# Walking a Nanobody Across the Kinesin Light Chain Surface

The target is a kinesin light chain from Sordariomyceta, possibly a single domain of it.

Target sequence, numbered from its first residue: MLTSIGNLASTFWKQGRWEEAEKLNIRVLEARKTKLGANHPDTLVSMGNLASTYRIQGRWKEAEKLEVQALEMSKMKLGTDHPDTLASMNDLAGIYWDSTRFEEAKTLMRHCVQLRGVRLGDKHLDYLSAAKTLARWES

Starting nanobody, also numbered sequentially from its first residue: QVQLVESGGGLVQAGGSLRLSCAASGFTFPILAMAWYRQAPGKEREWVAAIASESGSAKYADSVKGRFTISRDNAKNTVYLQMNSLKPEDTAVYYCYVLSDDYYWGQGTQVTVSA

Co-folded model of the target and the binder:
């Protein structure tokens, strides 16, 4: 049930139906908090999905609030250098960049790239993606 | 390599029209959405309009509804912003924003609307 609702939210998001995607993502997030707990990895994924819905609409303060919460919970539950924690770090850096907080974005992304390099290796797709984004921001 | 090339900005008198375009190239992942944002001096960057690639569904900020039209040529990966009935308040740098495998910003094109 929750996965099917999440898939519909993704479809709505791709169709530009961002308000409808937001409503579905809120529903999934609240249900996962109740069923799995606030710190469960699937709950953190749902927070990231809702944040990305806010991000594309230019609602950067709302996106930041969610991604900071997800990052802090991921650090506590999974560890500072866990791949999911680094994904939250990457997404938060993007929110900073979009909202013209360029130095904060670059600082956070440099840290993310460094940790992804150490933990995943320099051929891993997640490392390469972050490194490419950082290079674009510093050019 | 990804490139976003914006054009069509300039100086125009109030009541006039401009058409902005943003050509996207070098994307290996499908483009999911394209948008226009603007930033006036001393103000925060704000969303203006967006269009979904597959559906062609368009959304507009309240301040531009009825005056601006966003459209896309899917074959050329180009988004357009037709700006009619321009006001001095529309003066800003206009930025192309593309969602694909990541979020990408153009360099911006200046629109200046004189009284």
């Amino acid at each position: 049930m929750l996965t099917s609702i999440g898939n519909l939210a993704s479809t709505f998001w791709k169709q530009g139906r961002w308000e409808e995607a937001e409503k579905l993502n809120i529903r999934v997030l609240e249900a996962r908090k109740t069923k799995l707990g606030a710190n469960h990895p699937d709950t953190l994924v749902s927070m990231g999905n809702l944040a990305s819905t806010y991000r594309i609409q230019g609602r950067w303060k709302e996106a930041e609030k969610l991604e900071v919460q997800a990052l802090e919970m991921s650090k506590m539950k999974l560890g500072t250098d866990h791949p999911d924690t680094l994904a939250s770090m990457n997404d938060l850096a993007g929110i900073y960049w979009d909202s013209t907080r360029f130095e904060e974005a670059k600082t956070l992304m440099r840290h993310c790239v460094q940790l992804r390099g150490v933990r995943l290796g320099d051929k891993h797709l997640d490392y390469l993606s972050a490194a490419k984004t950082l290079a674009r921001w510093e050019s | 390599q990804v490139q976003l090339v914006e054009s069509g900005g300039g100086l125009v008198q109030a009541g006039g029209s401009l058409r902005l375009s943003c050509a996207a190239s070098g994307f290996t992942f499908p483009i999911l959405a394209m948008a226009w944002y603007r930033q006036a001096p001393g103000k925060e960057r704000e969303w203006v309009a967006a269009i979904a690639s597959e559906s062609g569904s368009a959304k507009y900020a309240d301040s531009v509804k009825g005056r601006f039209t966003i459209s896309r040529d899917n074959a050329k990966n180009t988004v357009y912003l037709q700006m009619n009935s321009l006001k001095p308040e529309d003066t800003a740098v206009y930025y192309c924003y593309v969602l694909s495998d990541d979020y990408y910003w153009g360099q911006g094109t200046q629109v200046t609307v004189s009284a």

Every structure and every outcome described here was computed by a model; none was measured in an experiment.

## 1. Positions 50, 57, 97 and 103

After alanine 50 to valine, serine 57 to proline, tyrosine 97 to glutamate and tyrosine 103 to methionine, the binder was predicted to bind far more loosely. In the template, Ala50 (CDR2) lay against the target's Trp18, and Ser57 (CDR2) just reached Gln15. In CDR3, Tyr97 hydrogen-bonded to the target's Asp98, and Tyr103 lay on Arg55. The variant had no reliable predicted placement. One likely contributor is Glu97, whose negative charge would have faced the like charge of Asp98. The starting design remained the template.

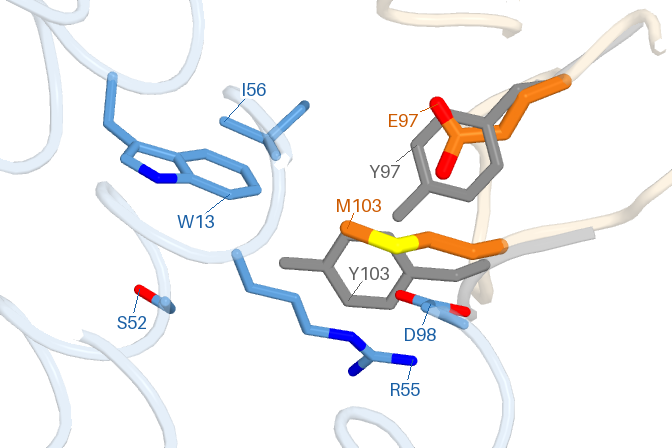
Tyrosine 97 to glutamate and tyrosine 103 to methionine near target residues Trp13, Ser52, Arg55, Ile56 and Asp98; old side chains are gray, new ones orange and target residues blue. The close-ups each come from a single predicted structure, whose polar contacts are dashed; the text counts only contacts that most of the models share.

## 2. Positions 33, 55, 102 and 103

What alanine 33 to glutamine, serine 55 to threonine, aspartate 102 to leucine and tyrosine 103 to serine did together, basically, was reduce predicted binding by a large margin. Ala33 (CDR1) had rested on the target's Trp18, and the side chain of Ser55 (CDR2) had hydrogen-bonded to the backbone of Gln15. Asp102 (CDR3) had formed a salt bridge with Arg136 and a hydrogen bond to Thr133. The model could not place the variant dependably. Leucine carries no charge to pair with Arg136, which probably hurt, though the edits were not separated. The template did not change.

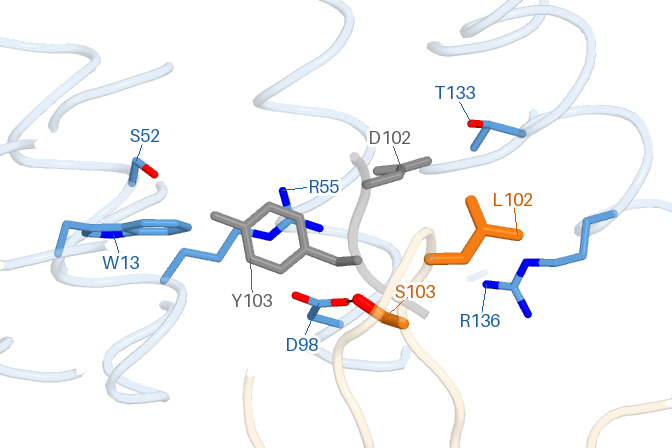
Aspartate 102 to leucine and tyrosine 103 to serine, with target residues Trp13, Ser52, Arg55, Asp98, Thr133 and Arg136.

## 3. Positions 50, 57, 97 and 104

In terms of predicted binding, the combination of alanine 50 to glycine, serine 57 to phenylalanine, tyrosine 97 to serine and tyrosine 104 to leucine was a large step backward from the template. Tyr104, in CDR3, had lain against the target's Arg136, while Tyr97 had held Asp98 and Ala50 had touched Trp18. No trustworthy arrangement emerged for the variant, so its new contacts cannot be read. Leucine lacks the aromatic ring that tyrosine offered Arg136, a plausible part of the loss. The starting design was kept.

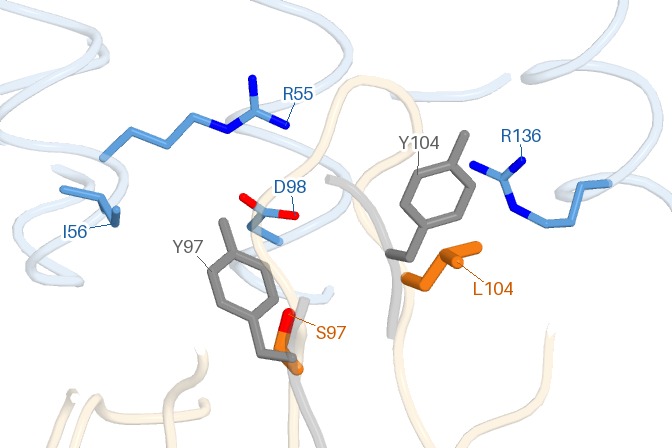
Tyrosine 97 to serine and tyrosine 104 to leucine, with target residues Arg55, Ile56, Asp98 and Arg136.

## 4. Positions 102 and 103

Once aspartate 102 to serine and tyrosine 103 to leucine were considered together, binding was expected to decrease greatly relative to the template. These CDR3 neighbors had divided the work: Asp102 paired with the target's Arg136 and Thr133, while the Tyr103 side chain covered Arg55 and its backbone hydrogen-bonded to Arg136. The variant's position on the target was left uncertain. Serine is polar but uncharged, so the salt bridge could not survive, and that may explain some of the drop. The template again stayed as it was.

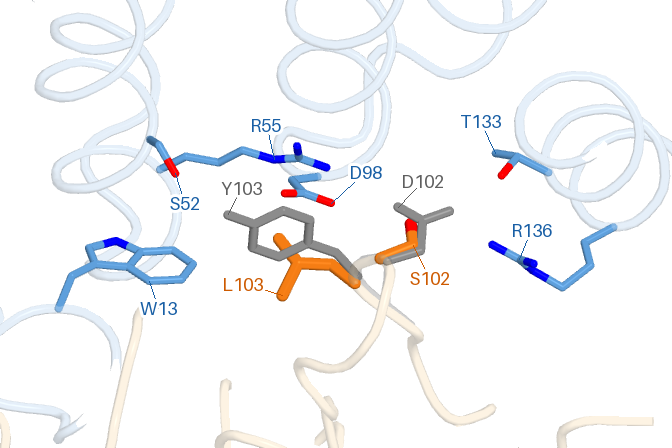
Aspartate 102 to serine and tyrosine 103 to leucine, with target residues Trp13, Ser52, Arg55, Asp98, Thr133 and Arg136.

## 5. Positions 32, 59, 97 and 102

According to the prediction, leucine 32 to asparagine, lysine 59 to valine, tyrosine 97 to tryptophan and aspartate 102 to alanine made the binder much worse at holding the target. This time the contacts could be followed. Leu32 (CDR1) had only grazed Trp13 and Lys14, and Asn32 held nothing steadily. Val59 (CDR2) settled on the target's Trp18, and Trp97 moved from Asp98 to Ile56. Ala102 lost both Thr133 and Arg136. Elsewhere, Tyr37 let go of Gly58 and Leu99 of Ile56. Losing the charge pair at 102 is a reasonable partial explanation. None of these edits was carried forward.

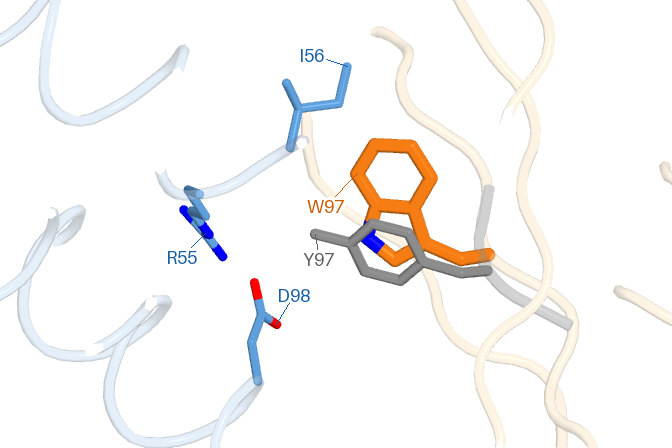
Tyrosine 97 to tryptophan, with target residues Arg55, Ile56 and Asp98.

## 6. Positions 32 and 99

After leucine 32 to lysine and leucine 99 to lysine, the binder was predicted to bind more tightly. Lys32 (CDR1) still only skimmed the target's Trp13. Lys99 (CDR3) stayed on Trp13 but gave up the contact Leu99 had made with Ile56. Meanwhile, the unedited Ser55 came to rest on Gln15, and Lys59 on Trp18. Lysine's long chain may have kept some contact with Trp13 while its charged end remained in water, but the pair was not split, so neither edit can claim the gain. Both lysines entered the template.

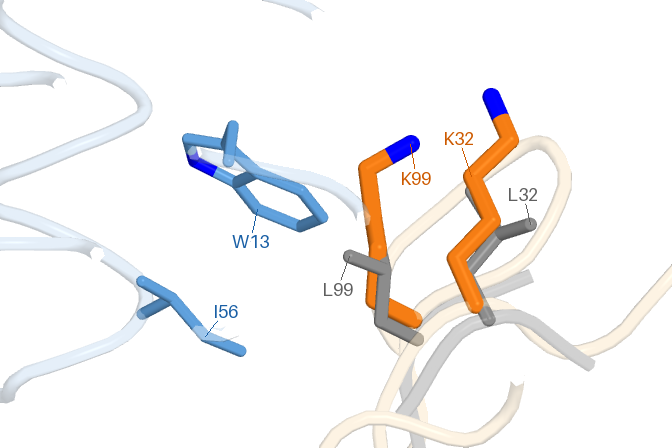
Leucine 32 to lysine and leucine 99 to lysine, with target residues Trp13 and Ile56.

## 7. Positions 52, 97, 102 and 104

What alanine 52 to asparagine, tyrosine 97 to histidine, aspartate 102 to glutamine and tyrosine 104 to phenylalanine did, basically, was reduce predicted binding severely. In the template, Ala52 (CDR2) touched the target's Gln15, Tyr97 spanned Ile56 and Asp98, Asp102 held Thr133 and Arg136, and Tyr104 covered Arg136. The variant could not be positioned with any assurance. Glutamine can hydrogen-bond but has no charge for Arg136, a likely share of the problem. The double-lysine template continued.

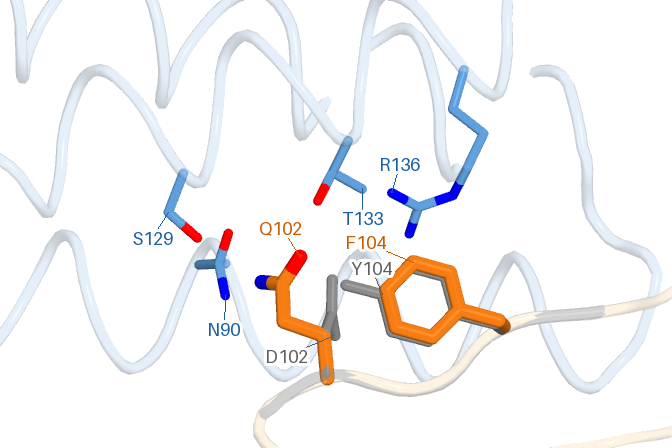
Aspartate 102 to glutamine and tyrosine 104 to phenylalanine, with the variant laid onto the earlier design's pose and target residues Asn90, Ser129, Thr133 and Arg136 drawn.

## 8. Positions 52 and 97

In terms of predicted binding, alanine 52 to glycine with tyrosine 97 to serine was a large step backward from the template. Ala52 had made a small contact with the target's Gln15; Tyr97 had reached Ile56 and hydrogen-bonded to Asp98. Both edits shorten the side chain, and the model offered no dependable placement afterward. The old contacts do not show which edit mattered more, or why the drop was so large. Ala52 and Tyr97 stayed in the template.

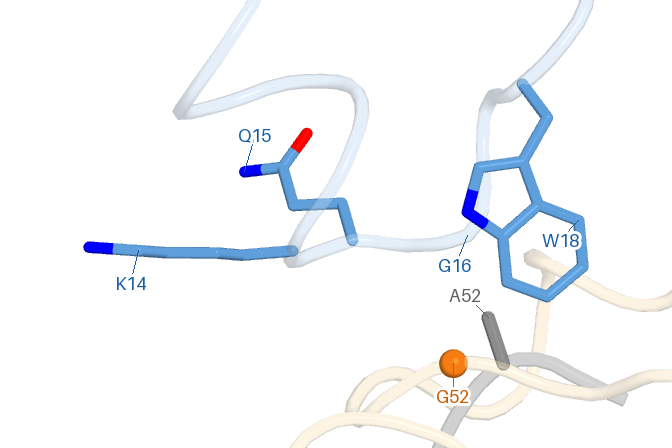
Alanine 52 to glycine, with target residues Lys14, Gln15, Gly16 and Trp18.

## 9. Positions 57 and 103

Once serine 57 to phenylalanine and tyrosine 103 to glutamate were considered together, binding was expected to decrease greatly relative to the template. The binder was modelled in a different position altogether. Phe57 (CDR2) lay over the target's Ser52, Arg55 and Ile56, an area Tyr103 had partly occupied, while Glu103 merely brushed Gly16 and Arg17. The bulky, nonpolar phenylalanine may have favored this shift, but the edits came as a pair. The template was unchanged.

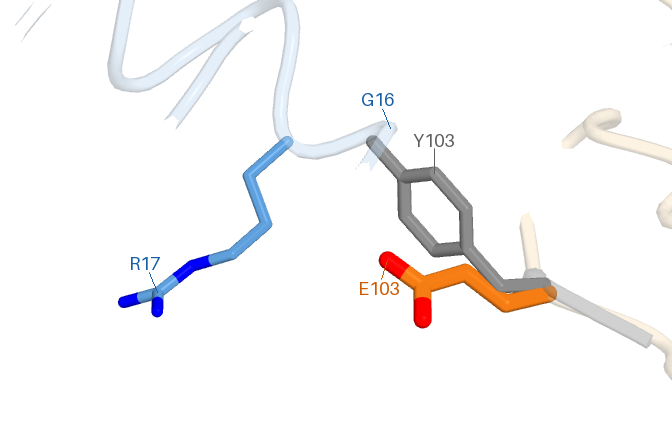
Tyrosine 103 to glutamate, with the old binder laid onto the new pose and target residues Gly16 and Arg17 drawn.

## 10. Position 104

According to the prediction, tyrosine 104 to glutamine made the binder much worse at holding the target. This single edit isolates the CDR3 position: Tyr104 had lain on the target's Arg136, and with Gln104 the model lost any firm placement. Glutamine is polar but has no aromatic ring to set against the arginine, which probably accounts for some of the loss. Tyr104 was retained.

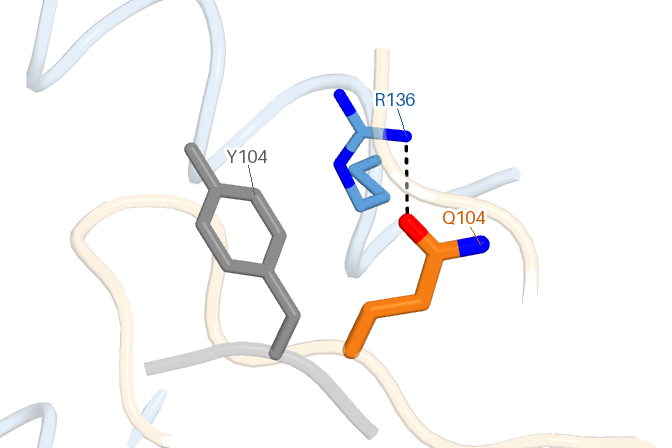
Tyrosine 104 to glutamine, with target residue Arg136.

## 11. Position 32

After lysine 32 to aspartate, the binder was predicted to bind more tightly. Lys32, in CDR1, had skimmed the target's Trp13; Asp32 lightly touched both Trp13 and Lys14. The edit swapped a positive charge for a negative one beside a positively charged target residue, so attraction to Lys14 is a sensible explanation. Because nothing else changed, the gain belongs to this edit. Asp32 joined Lys99 in the template.

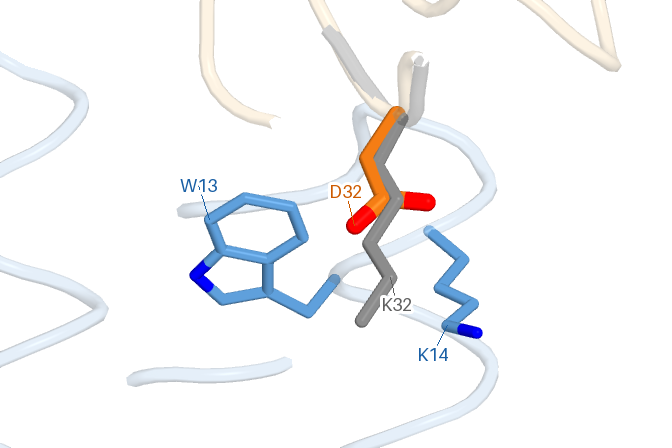
Lysine 32 to aspartate, with target residues Trp13 and Lys14.

## 12. Positions 29, 57, 58 and 97

What phenylalanine 29 to glycine, serine 57 to threonine, alanine 58 to threonine and tyrosine 97 to serine did together, basically, was boost predicted binding. Positions 29 (CDR1) and 58 (CDR2) had no steady contact before or after. The Thr57 side chain gained a hydrogen bond to the backbone of the target's Gln15, while Ser97 gave up Ile56 and Asp98. Tyr37 and Tyr103 lost hydrogen bonds, yet Glu44 gained a salt bridge with Lys61, Arg45 a hydrogen bond to the backbone of Asp98, and Lys99 contact with Ile56. The new polar and charged contacts may have outweighed the losses, but no single edit earns the credit. All four were carried forward.

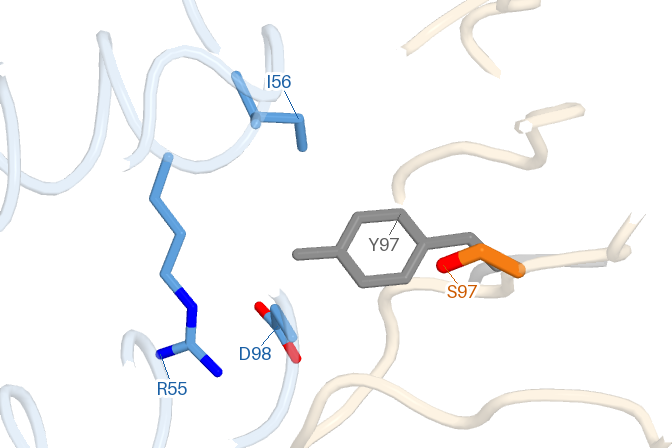
Tyrosine 97 to serine, with target residues Arg55, Ile56 and Asp98.

## 13. Position 103

In terms of predicted binding, tyrosine 103 to glycine was a large step backward from the template. Tyr103 had by now spread across the target's Arg55, Ile56 and Asp98. Glycine has no side chain to cover them, the likely reason the model no longer found a dependable placement. As a lone edit, it ties the loss directly to this position. Tyr103 stayed.

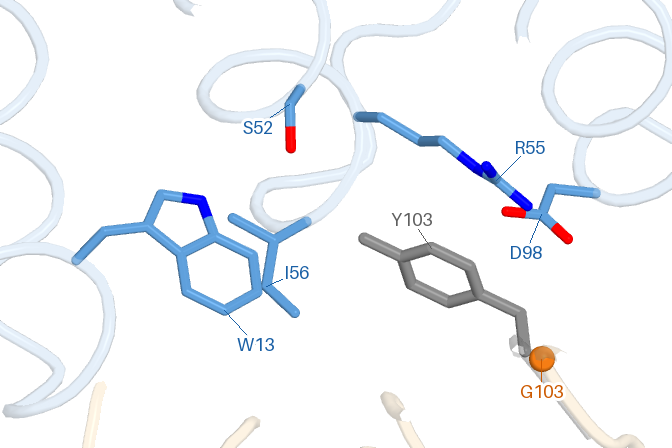
Tyrosine 103 to glycine, with target residues Trp13, Ser52, Arg55, Ile56 and Asp98.

## 14. Positions 52, 55, 59 and 103

Once alanine 52 to glycine, serine 55 to arginine, lysine 59 to proline and tyrosine 103 to phenylalanine were considered together, binding was expected to decrease relative to the template. Phe103 still covered the target's Arg55 and Ile56, adding Ser52 but leaving Asp98. Arg55 of the binder lost Ser55's hydrogen bond to the Gln15 backbone. Pro59 kept Trp18 but, being uncharged, could not maintain the salt bridge with Glu19, a probable part of the decline. Contacts gained by Ala33 and Tyr37 evidently did not compensate. The template held.

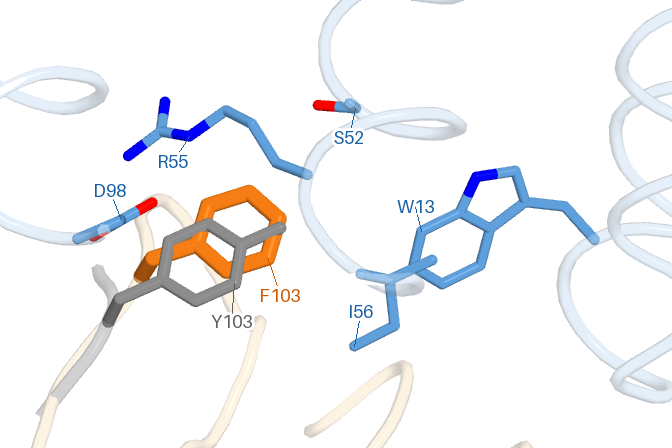
Tyrosine 103 to phenylalanine, with target residues Trp13, Ser52, Arg55, Ile56 and Asp98.

## 15. Positions 55, 57, 99 and 103

According to the prediction, serine 55 to valine, threonine 57 to isoleucine, lysine 99 to arginine and tyrosine 103 to threonine made the binder much worse at holding the target. Ser55 and Thr57 had both hydrogen-bonded to the backbone of the target's Gln15, Lys99 had rested on Trp13 and Ile56, and Tyr103 had covered Arg55, Ile56 and Asp98. No reliable placement was found. Valine and isoleucine side chains cannot hydrogen-bond, which may have contributed. The template was left intact.

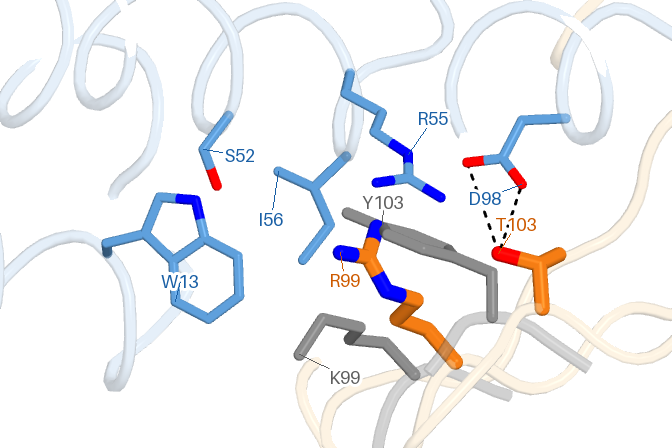
Lysine 99 to arginine and tyrosine 103 to threonine, with target residues Trp13, Ser52, Arg55, Ile56 and Asp98.

## The best design

The variant from section 12 finished as the overall best, with a large predicted improvement over the starting nanobody. It carries Gly29, Asp32, Thr57, Thr58, Ser97 and Lys99.

Final sequence: QVQLVESGGGLVQAGGSLRLSCAASGFTGPIDAMAWYRQAPGKEREWVAAIASESGTTKYADSVKGRFTISRDNAKNTVYLQMNSLKPEDTAVYYCSVKSDDYYWGQGTQVTVSA

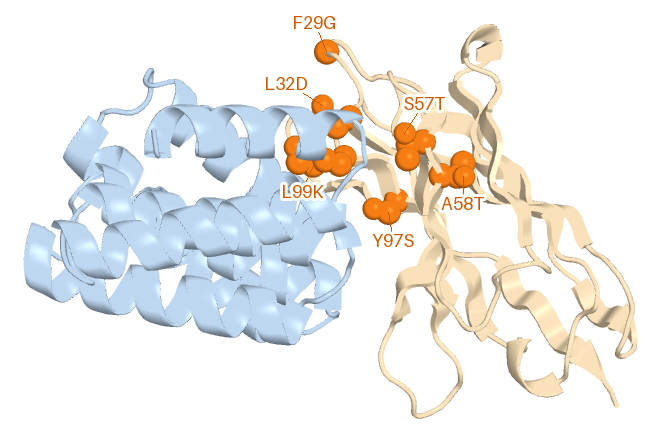
The whole final complex, with the target in pale blue, the binder in pale orange and side chains that differ from the start shown as orange spheres.

## What this target wants from a binder

The predictions favor a CDR3 that keeps aromatic side chains at 103 and 104. Glycine at 103 and glutamine at 104 were each costly alone; phenylalanine at 103 preserved much of the packing, but only within a losing group. They also favor aspartate at 102, facing the target's Arg136. Every uncharged replacement there accompanied a large loss, though never by itself.

At 32, a negative charge near the target's Lys14 has the clearest support, since aspartate beat lysine in isolation. Lysine at 99 suits the Trp13 and Ile56 surface, but it arrived with another edit, and arginine was never tested separately.

In CDR2, small hydroxyl side chains at 55 and 57 suit the Gln15 backbone, and lysine at 59 can pair with Glu19. Phenylalanine or proline at 57, and uncharged residues at 59, appeared only in losing groups. Small alanines at 33 and 50 fit against Trp18, and their replacements also fared badly, again in company.

Position 97 calls for caution: serine appeared in both losing and winning groups, so tyrosine's contact with Asp98 seems dispensable in the right setting. The safest course is to protect 102, 103 and 104, match charges at the edges, and test grouped edits singly.